# Fitting a minibinder to a polyamine aminopropyltransferase

How does a small protein hold on to a surface that is part oily and part charged? The site considered here, on a polyamine aminopropyltransferase from Piscirickettsiaceae, is built mostly from helices and loops, with leucines and valine lying among glutamates and other polar residues. A binder must cover nonpolar groups while compensating any polar ones it cuts off from water.

The target sequence, which may be one domain of the enzyme: MAKHPNGSISYSERDVYGLIQVVDNEIMRSLYFDSLVEQSRYYFHAPLTLAFEYQSALLEETLEHAHSTSVQSILMLGLGGGSLATQLHSVLPNCQQTVVELREAVIQIAYRYFYLPDTPQIQPIQSDANDFVQQAAQQYDLMIVDLYDNDSMPWIFSEETFLSRLHYLVSGSGRILFNLWKSSPDTTLKIIQFWEQHRGAHLKTREIQSSGNIILCVDF

The starting minibinder, 67 residues long: MRKAKASEVLDNPESELVATYTREDGSRVLIFVDEDGDLYIVVIAPDEKTPDPEAEVERIPGLRKRR

Backbone model:
């Protein structure tokens, strides 16, 4: 009955941040917010497949780091449908993942519609990402920053007060991965410049042509 | 210490497929774990349906431990 340009609405909810829609067609399930920008995708006949190239890049950079460095704790800022967290658990089953997500409804949808594993190793936490990092006391071997507000990254996540807390929370030989967007050039540039100015930080970037992402890797 | 051949992963009945994705060039990536918890990254070329059994694959030792 209910229609979406990309399929049938199988679930719809509105929270204080806006609309959330789960949309199905014959081959896949997708997550949408208030726009036609696909937030997550799950293939019914290929549940092990990461659909988005930027997620595959994040997975590859995680495995590359884990090849030479112990990765026992991951902080993930942003959950989406949970496909990256699910795949990281599949390849690093003993790693503890703390996954910070602003919207409680998104956490529940990840479990119910995108099959996020309900396991002690994956701990979703409903919180604003800045509030979380300002209060966090634990260090993390790897951090993944995947924060998106419809068509942009909120400005606060490019500010020194946020970025310096990430630096404080990363372990001595840790890695921070950022999913950045070419369509948000001011925030992207601010983040890159912040890390370029730190003597102990070594930067690598990887451009994702299909969606206009820039994956920034910062090593310590 | 270096890379293994794809046939060593594909012919191992204890190998388990744990992740897949497609690269921008159309190649498909398959990630397997073996009985020792080692990960193997197998790549299928865009114009092929199956992996080249003699292709070198990246091995990541000991990341996922099995009992």
């Amino acid at each position: 009955m209910a229609k979406h340009p990309n399929g049938s609405i199988s679930y719809s909810e509105r929270d204080v941040y806006g609309l959330i829609q789960v949309v199905d067609n014959e081959i896949m399930r997708s997550l949408y917010f208030d726009s036609l920008v696909e937030q997550s995708r799950y293939y019914f006949h290929a549940p092990l497949t990461l659909a988005f190239e930027y997620q595959s890049a994040l997975l590859e950079e995680t495995l590359e780091h884990a090849h030479s460095t112990s990765v026992q704790s991951i902080l993930m800022l942003g959950l989406g449908g949970g496909s990256l967290a699910t795949q990281l658990h599949s390849v690093l089953p003993n790693c503890q993942q703390t996954v910070v997500e602003l919207r409680e409804a998104v956490i529940q949808i990840a479990y119910r519609y995108f099959y996020l594993p309900d396991t002690p190793q994956i701990q979703p936490i409903q919180s604003d990402a800045n509030d979380f990092v300002q209060q966090a006391a634990q260090q993390y071997d790897l951090m993944i920053v995947d924060l998106y507000d419809n068509d942009s990254m909120p400005w606060i996540f490019s500010e020194e007060t946020f970025l310096s807390r990430l630096h404080y929370l990363v372990s001595g030989s840790g890695r921070i991965l950022f999913n950045l967007w070419k369509s948000s050039p001011d925030t992207t540039l601010k983040i890159i410049q912040f890390w370029e100015q730190h003597r102990g930080a070594h930067l690598k970037t990887r451009e994702i042509q299909s969606s206009g992402n820039i994956i920034l890797c910062v090593d310590f | 210490m270096r890379k293994a051949k794809a046939s060593e992963v594909l012919d191992n009945p204890e190998s388990e497929l744990v992740a897949t994705y497609t690269r921008e060039d159309g190649s498909r990536v398959l990630i397997f774990v073996d009985e020792d918890g080692d990960l193997y990254i197998v790549v299928i070329a865009p114009d092929e349906k199956t992996p080249d059994p003699e292709a070198e694959v990246e091995r990541i030792p000991g990341l996922r431990k099995r009992r």

Each round tests one swap against the working design, the best variant so far. All structures and binding effects here come from computation rather than experiment.

## Round 1: Thr20Tyr

Binder Thr20 sits on the first strand, and its contacts are unknown because the starting design has no reliable placement on the target. Once Thr20Tyr is made, the predicted interaction is undermined. The variant cannot be placed either, so no contact explains the loss.

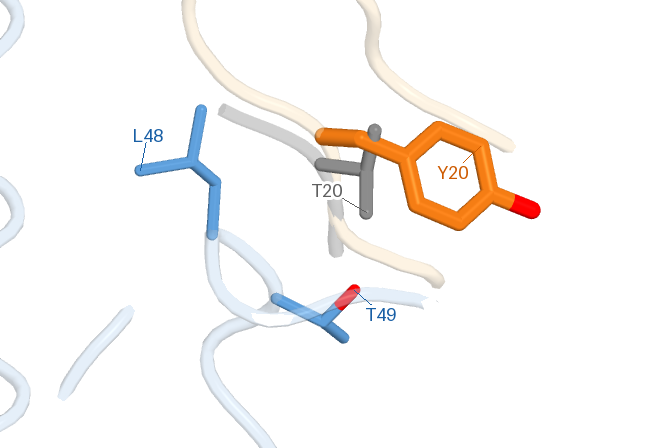
Thr20Tyr near target Leu48 and Thr49, with the old side chain gray, the new one orange and target residues blue. Dashes in these pictures mark polar contacts in a single prediction; the text goes by what most predictions agree on, which may be fewer bonds.

## Round 2: Leu63Tyr

The binder's Leu63 lies in a loop, also without known partners. The Leu63Tyr variant's modelled grip is looser than before. Its position remains uncertain, leaving the cause open.

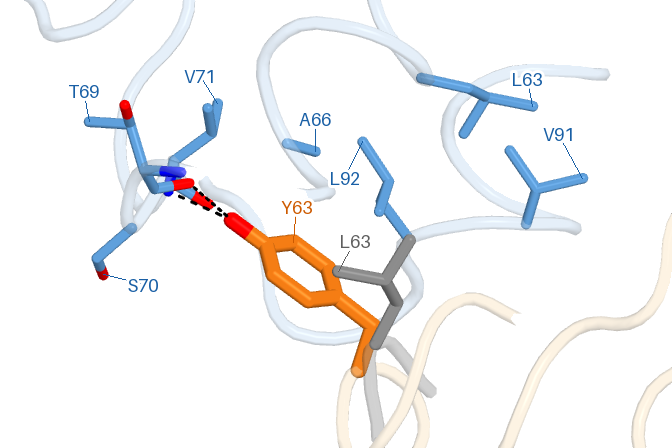
Binder Leu63Tyr, with target residues including Leu63, Ala66, Val91 and Leu92.

## Round 3: Ile31Trp

On the binder's second strand, Ile31, whose contacts are likewise unresolved, becomes a bulky tryptophan. In this variant, predicted recognition of the target is poorer than in the working design. There is no trustworthy complex to show why.

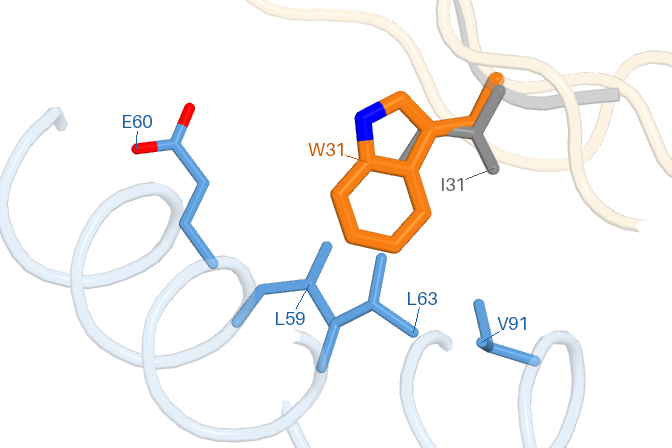
Ile31Trp with target Leu59, Glu60, Leu63 and Val91.

## Round 4: Ala19Val

Ala19, on the first strand of the still unplaced binder, gains two methyl groups. With Ala19Val, the computed association improves greatly, and this becomes the working design.

The binder now has a defined position, with Val19 resting against target Leu50 and Gln87. Valine's branched side chain suits a strand, and it probably fills space that alanine leaves empty.

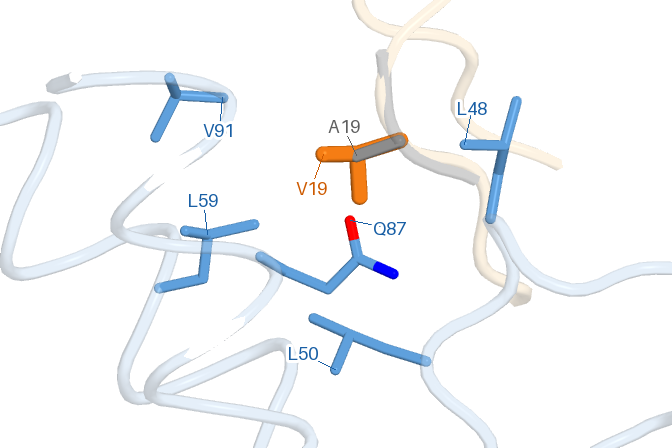
Ala19Val among target Leu48, Leu50, Leu59, Gln87 and Val91.

## Round 5: Arg64Gly

Binder Arg64 is a loop residue with no lasting hold on the target. Once Arg64Gly is made, the predicted interaction is strengthened, and the swap is kept.

Gly64 only grazes target Val91 and Pro93. Elsewhere, binder Leu63 gains contact with target Ala66, while binder Ile60 loses contact with the target's Leu63. Glycine allows backbone angles that other residues resist, which may let the loop settle more comfortably.

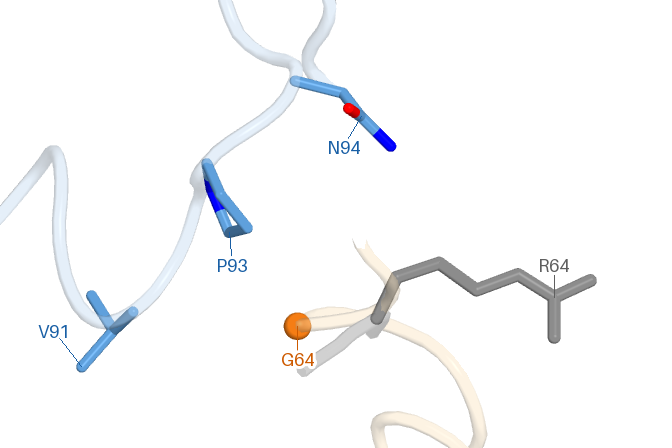
Arg64Gly beside target Val91, Pro93 and Asn94.

## Round 6: Val18His

Val18, on the binder's first strand, lies against target Ser90. The Val18His variant's grip is predicted to be looser, so valine stays.

His18 forms hydrogen bonds to Ser90, including to its backbone. Such bonds replace ones already made with water, and here they may not repay the cost of partly burying a polar ring.

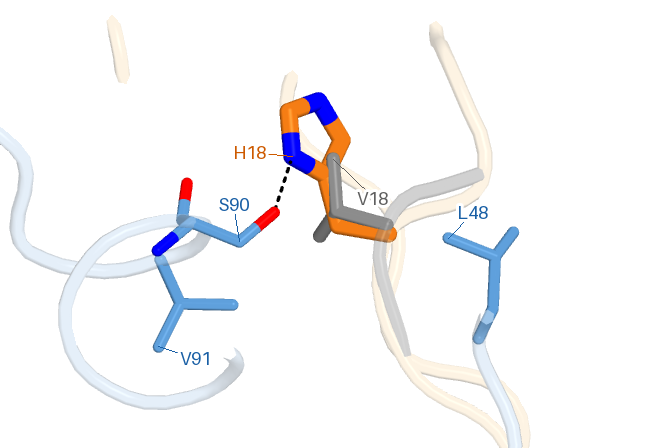
Val18His with target Leu48, Ser90 and Val91.

## Round 7: Ile60Glu

Ile60, on the binder's fourth strand, leans on target His67. In the Ile60Glu variant, computed recognition is far poorer than in the working design.

The binder no longer has a dependable placement. A likely reason is that charged glutamate cannot replace the nonpolar surface isoleucine offers to the histidine.

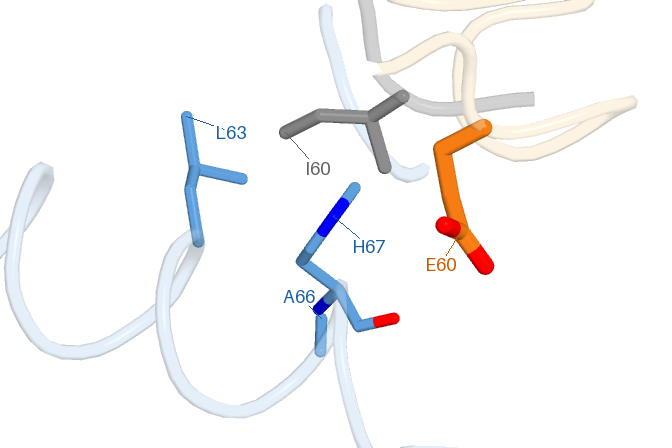
Ile60Glu near target Leu63, Ala66 and His67.

## Round 8: Arg67His

Arg67, at the binder's C-terminus, just brushes target Asn94. With Arg67His, the modelled association seems to hold, and the working design is unchanged. Histidine makes the same faint contact, suggesting that neither side chain contributes much.

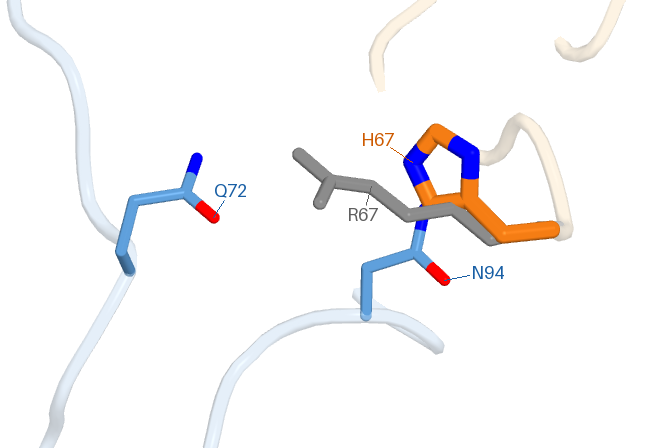
Arg67His with target Gln72 and Asn94.

## Round 9: Leu39Trp

Leu39, on the binder's third strand, meets target Val91. Once Leu39Trp is made, the predicted interaction is severely undermined.

Trp39 reaches target Leu63, Ala66, Val91 and Leu92, but binder Glu24 loses target Ile208 and binder Leu63 loses target Ala66. The large ring may act as a wedge, gaining local contacts at the expense of the wider fit.

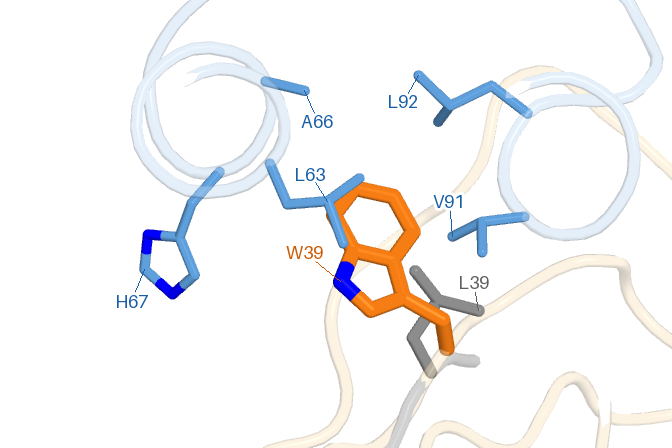
Leu39Trp among target Leu63, Ala66, His67, Val91 and Leu92.

## Round 10: Ile60Asn

Binder Ile60, which rests on target His67, now becomes a neutral amide. The Ile60Asn variant's computed grip is far looser than before.

No convincing bound arrangement remains. Since asparagine is uncharged, the problem it shares with glutamate is probably the loss of nonpolar packing.

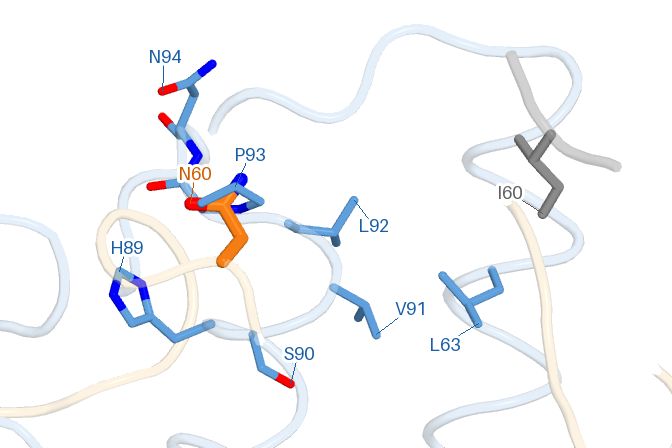
Ile60Asn, overlaid on the earlier design's pose, with target residues including Leu63, Val91 and Leu92.

## Round 11: Leu39Phe

Binder Leu39, in contact with target Val91, takes on a ring smaller than tryptophan's. In the Leu39Phe variant, predicted recognition is far poorer than in the working design.

The binder cannot be placed reliably. Both aromatic swaps keep the position hydrophobic, so leucine's size and shape appear to matter.

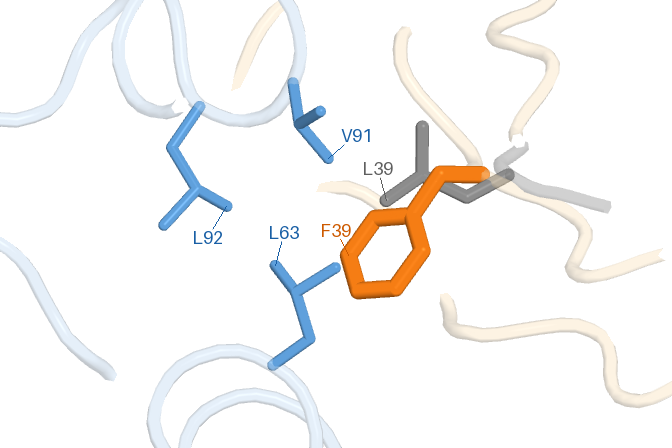
Leu39Phe with target Leu63, Val91 and Leu92.

## Round 12: Ile60Ser

This swap trades binder Ile60, the partner of target His67, for a small hydroxyl-bearing residue. With Ile60Ser, the modelled association deteriorates sharply.

The complex again becomes uncertain. Three polar replacements of different sizes now point to a need for nonpolar bulk, whether to cover His67 or to steady the binder's own strand.

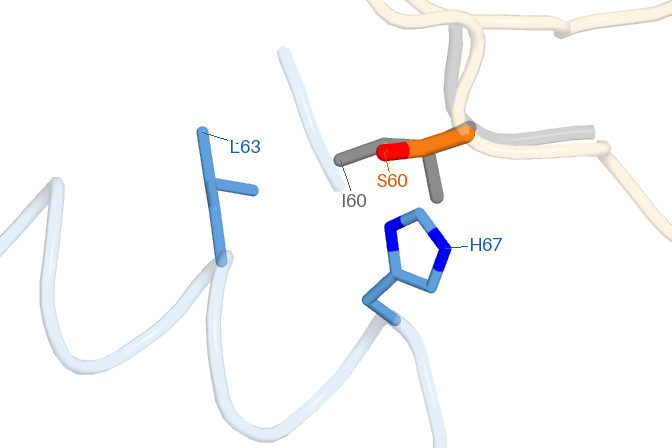
Ile60Ser, overlaid on the earlier design's pose, with target Leu63 and His67.

## Round 13: Arg59His

Arg59, on the binder's fourth strand, only skims target His67. Once Arg59His is made, the predicted interaction is roughly preserved, and arginine stays.

His59 touches the same residue just as lightly. Neighbouring side chains on a strand point in opposite directions, which may explain why this position is more forgiving than position 60.

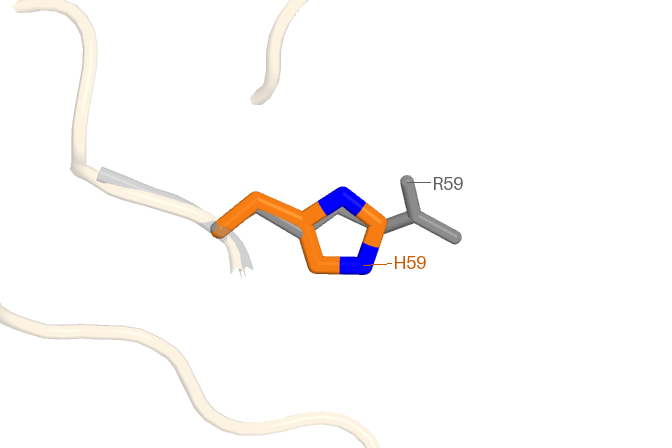
Arg59His, with no target residue near enough to draw.

## Round 14: Leu63Phe

The binder's loop residue Leu63 now nestles against target Ala66 and Leu92. The Leu63Phe variant's grip is expected to be looser than before, so the swap is dropped.

Phe63 keeps both partners, so contacts alone do not explain the decline. Given the tyrosine result in round 2, a flat ring may suit this loop less well than leucine.

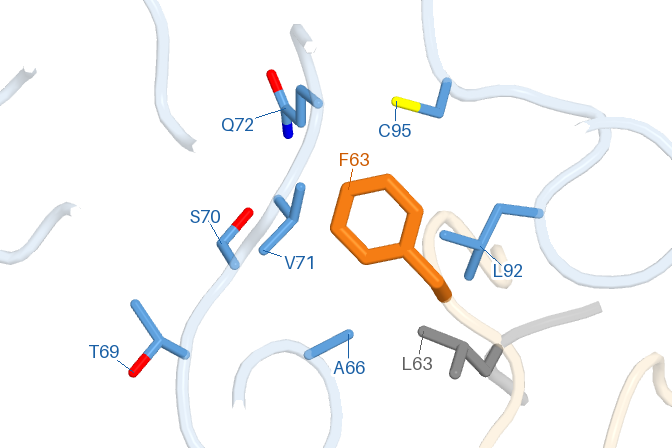
Binder Leu63Phe, with target residues including Ala66, Val71 and Leu92.

## Round 15: Val19Phe

Binder Val19 sits against target Leu50 and Gln87. In the Val19Phe variant, computed recognition is far poorer than in the working design.

The binder loses its defined position. The space here seems to have a preferred size, with alanine too small and phenylalanine too large.

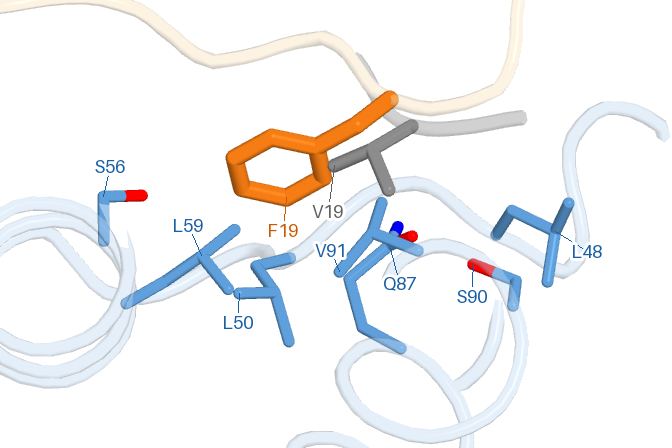
Val19Phe, with target residues including Leu50, Leu59 and Gln87.

## Round 16: Val18Leu

Binder Val18, next to target Ser90, grows by one carbon. With Val18Leu, the predicted association improves, and the swap joins the working design.

Leu18 keeps the Ser90 contact and also reaches target Val91. It probably buries more nonpolar surface without the penalty of taking polar histidine out of water.

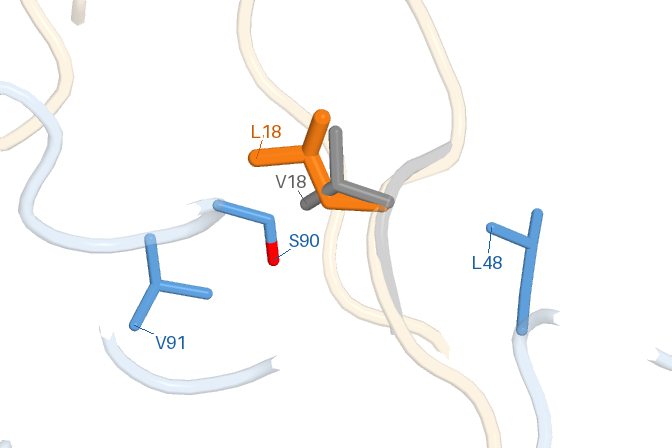
Val18Leu with target Leu48, Ser90 and Val91.

## The best design

The top-ranked variant combines Val18Leu, Ala19Val and Arg64Gly. It is predicted to bind far better than the start, with a confidently modelled interface.

Its sequence: MRKAKASEVLDNPESELLVTYTREDGSRVLIFVDEDGDLYIVVIAPDEKTPDPEAEVERIPGLGKRR

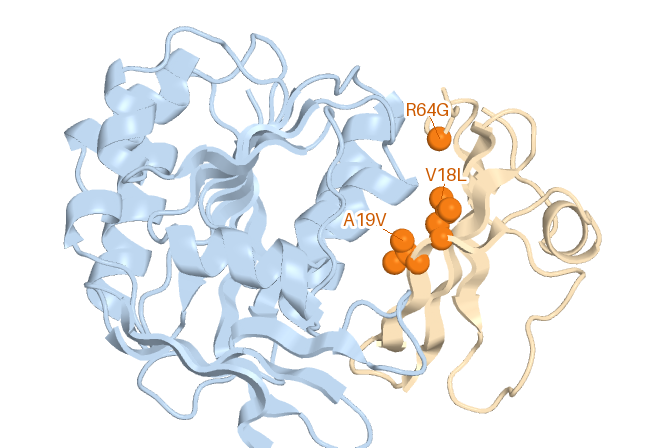
The final complex, with the target pale blue, the binder pale orange and side chains that differ from the start as orange spheres.

## What this target wants

The predictions favor medium-sized, branched, nonpolar side chains on the binder: Leu18 against target Ser90 and Val91, Val19 against Gln87, Leu39 against Val91, Ile60 against His67, and Leu63 against Ala66 and Leu92. In the loop, they prefer glycine to arginine at position 64.

Polar contacts complete the modelled interface. Binder Thr20 makes backbone-to-backbone hydrogen bonds with target Leu48 and Leu50, and also bonds to Thr49. Binder Tyr21 lies against target Leu50, Ser56 and Leu59 and hydrogen-bonds to Glu60, which forms a salt bridge with binder Arg23. Binder Glu24 bonds to the target backbone at Gln209 and Ser210, and binder Glu58 to target His67. No round isolates their contributions in this complex.

The predictions argue against aromatic rings at binder positions 19, 39 and 63, polar residues at 60, and histidine at 18. Tyrosine at 20 and tryptophan at 31 also fare worse, though tested only in the starting design, while histidine at 59 or 67 changes little. Overall, they favor nonpolar side chains sized to fit the available space.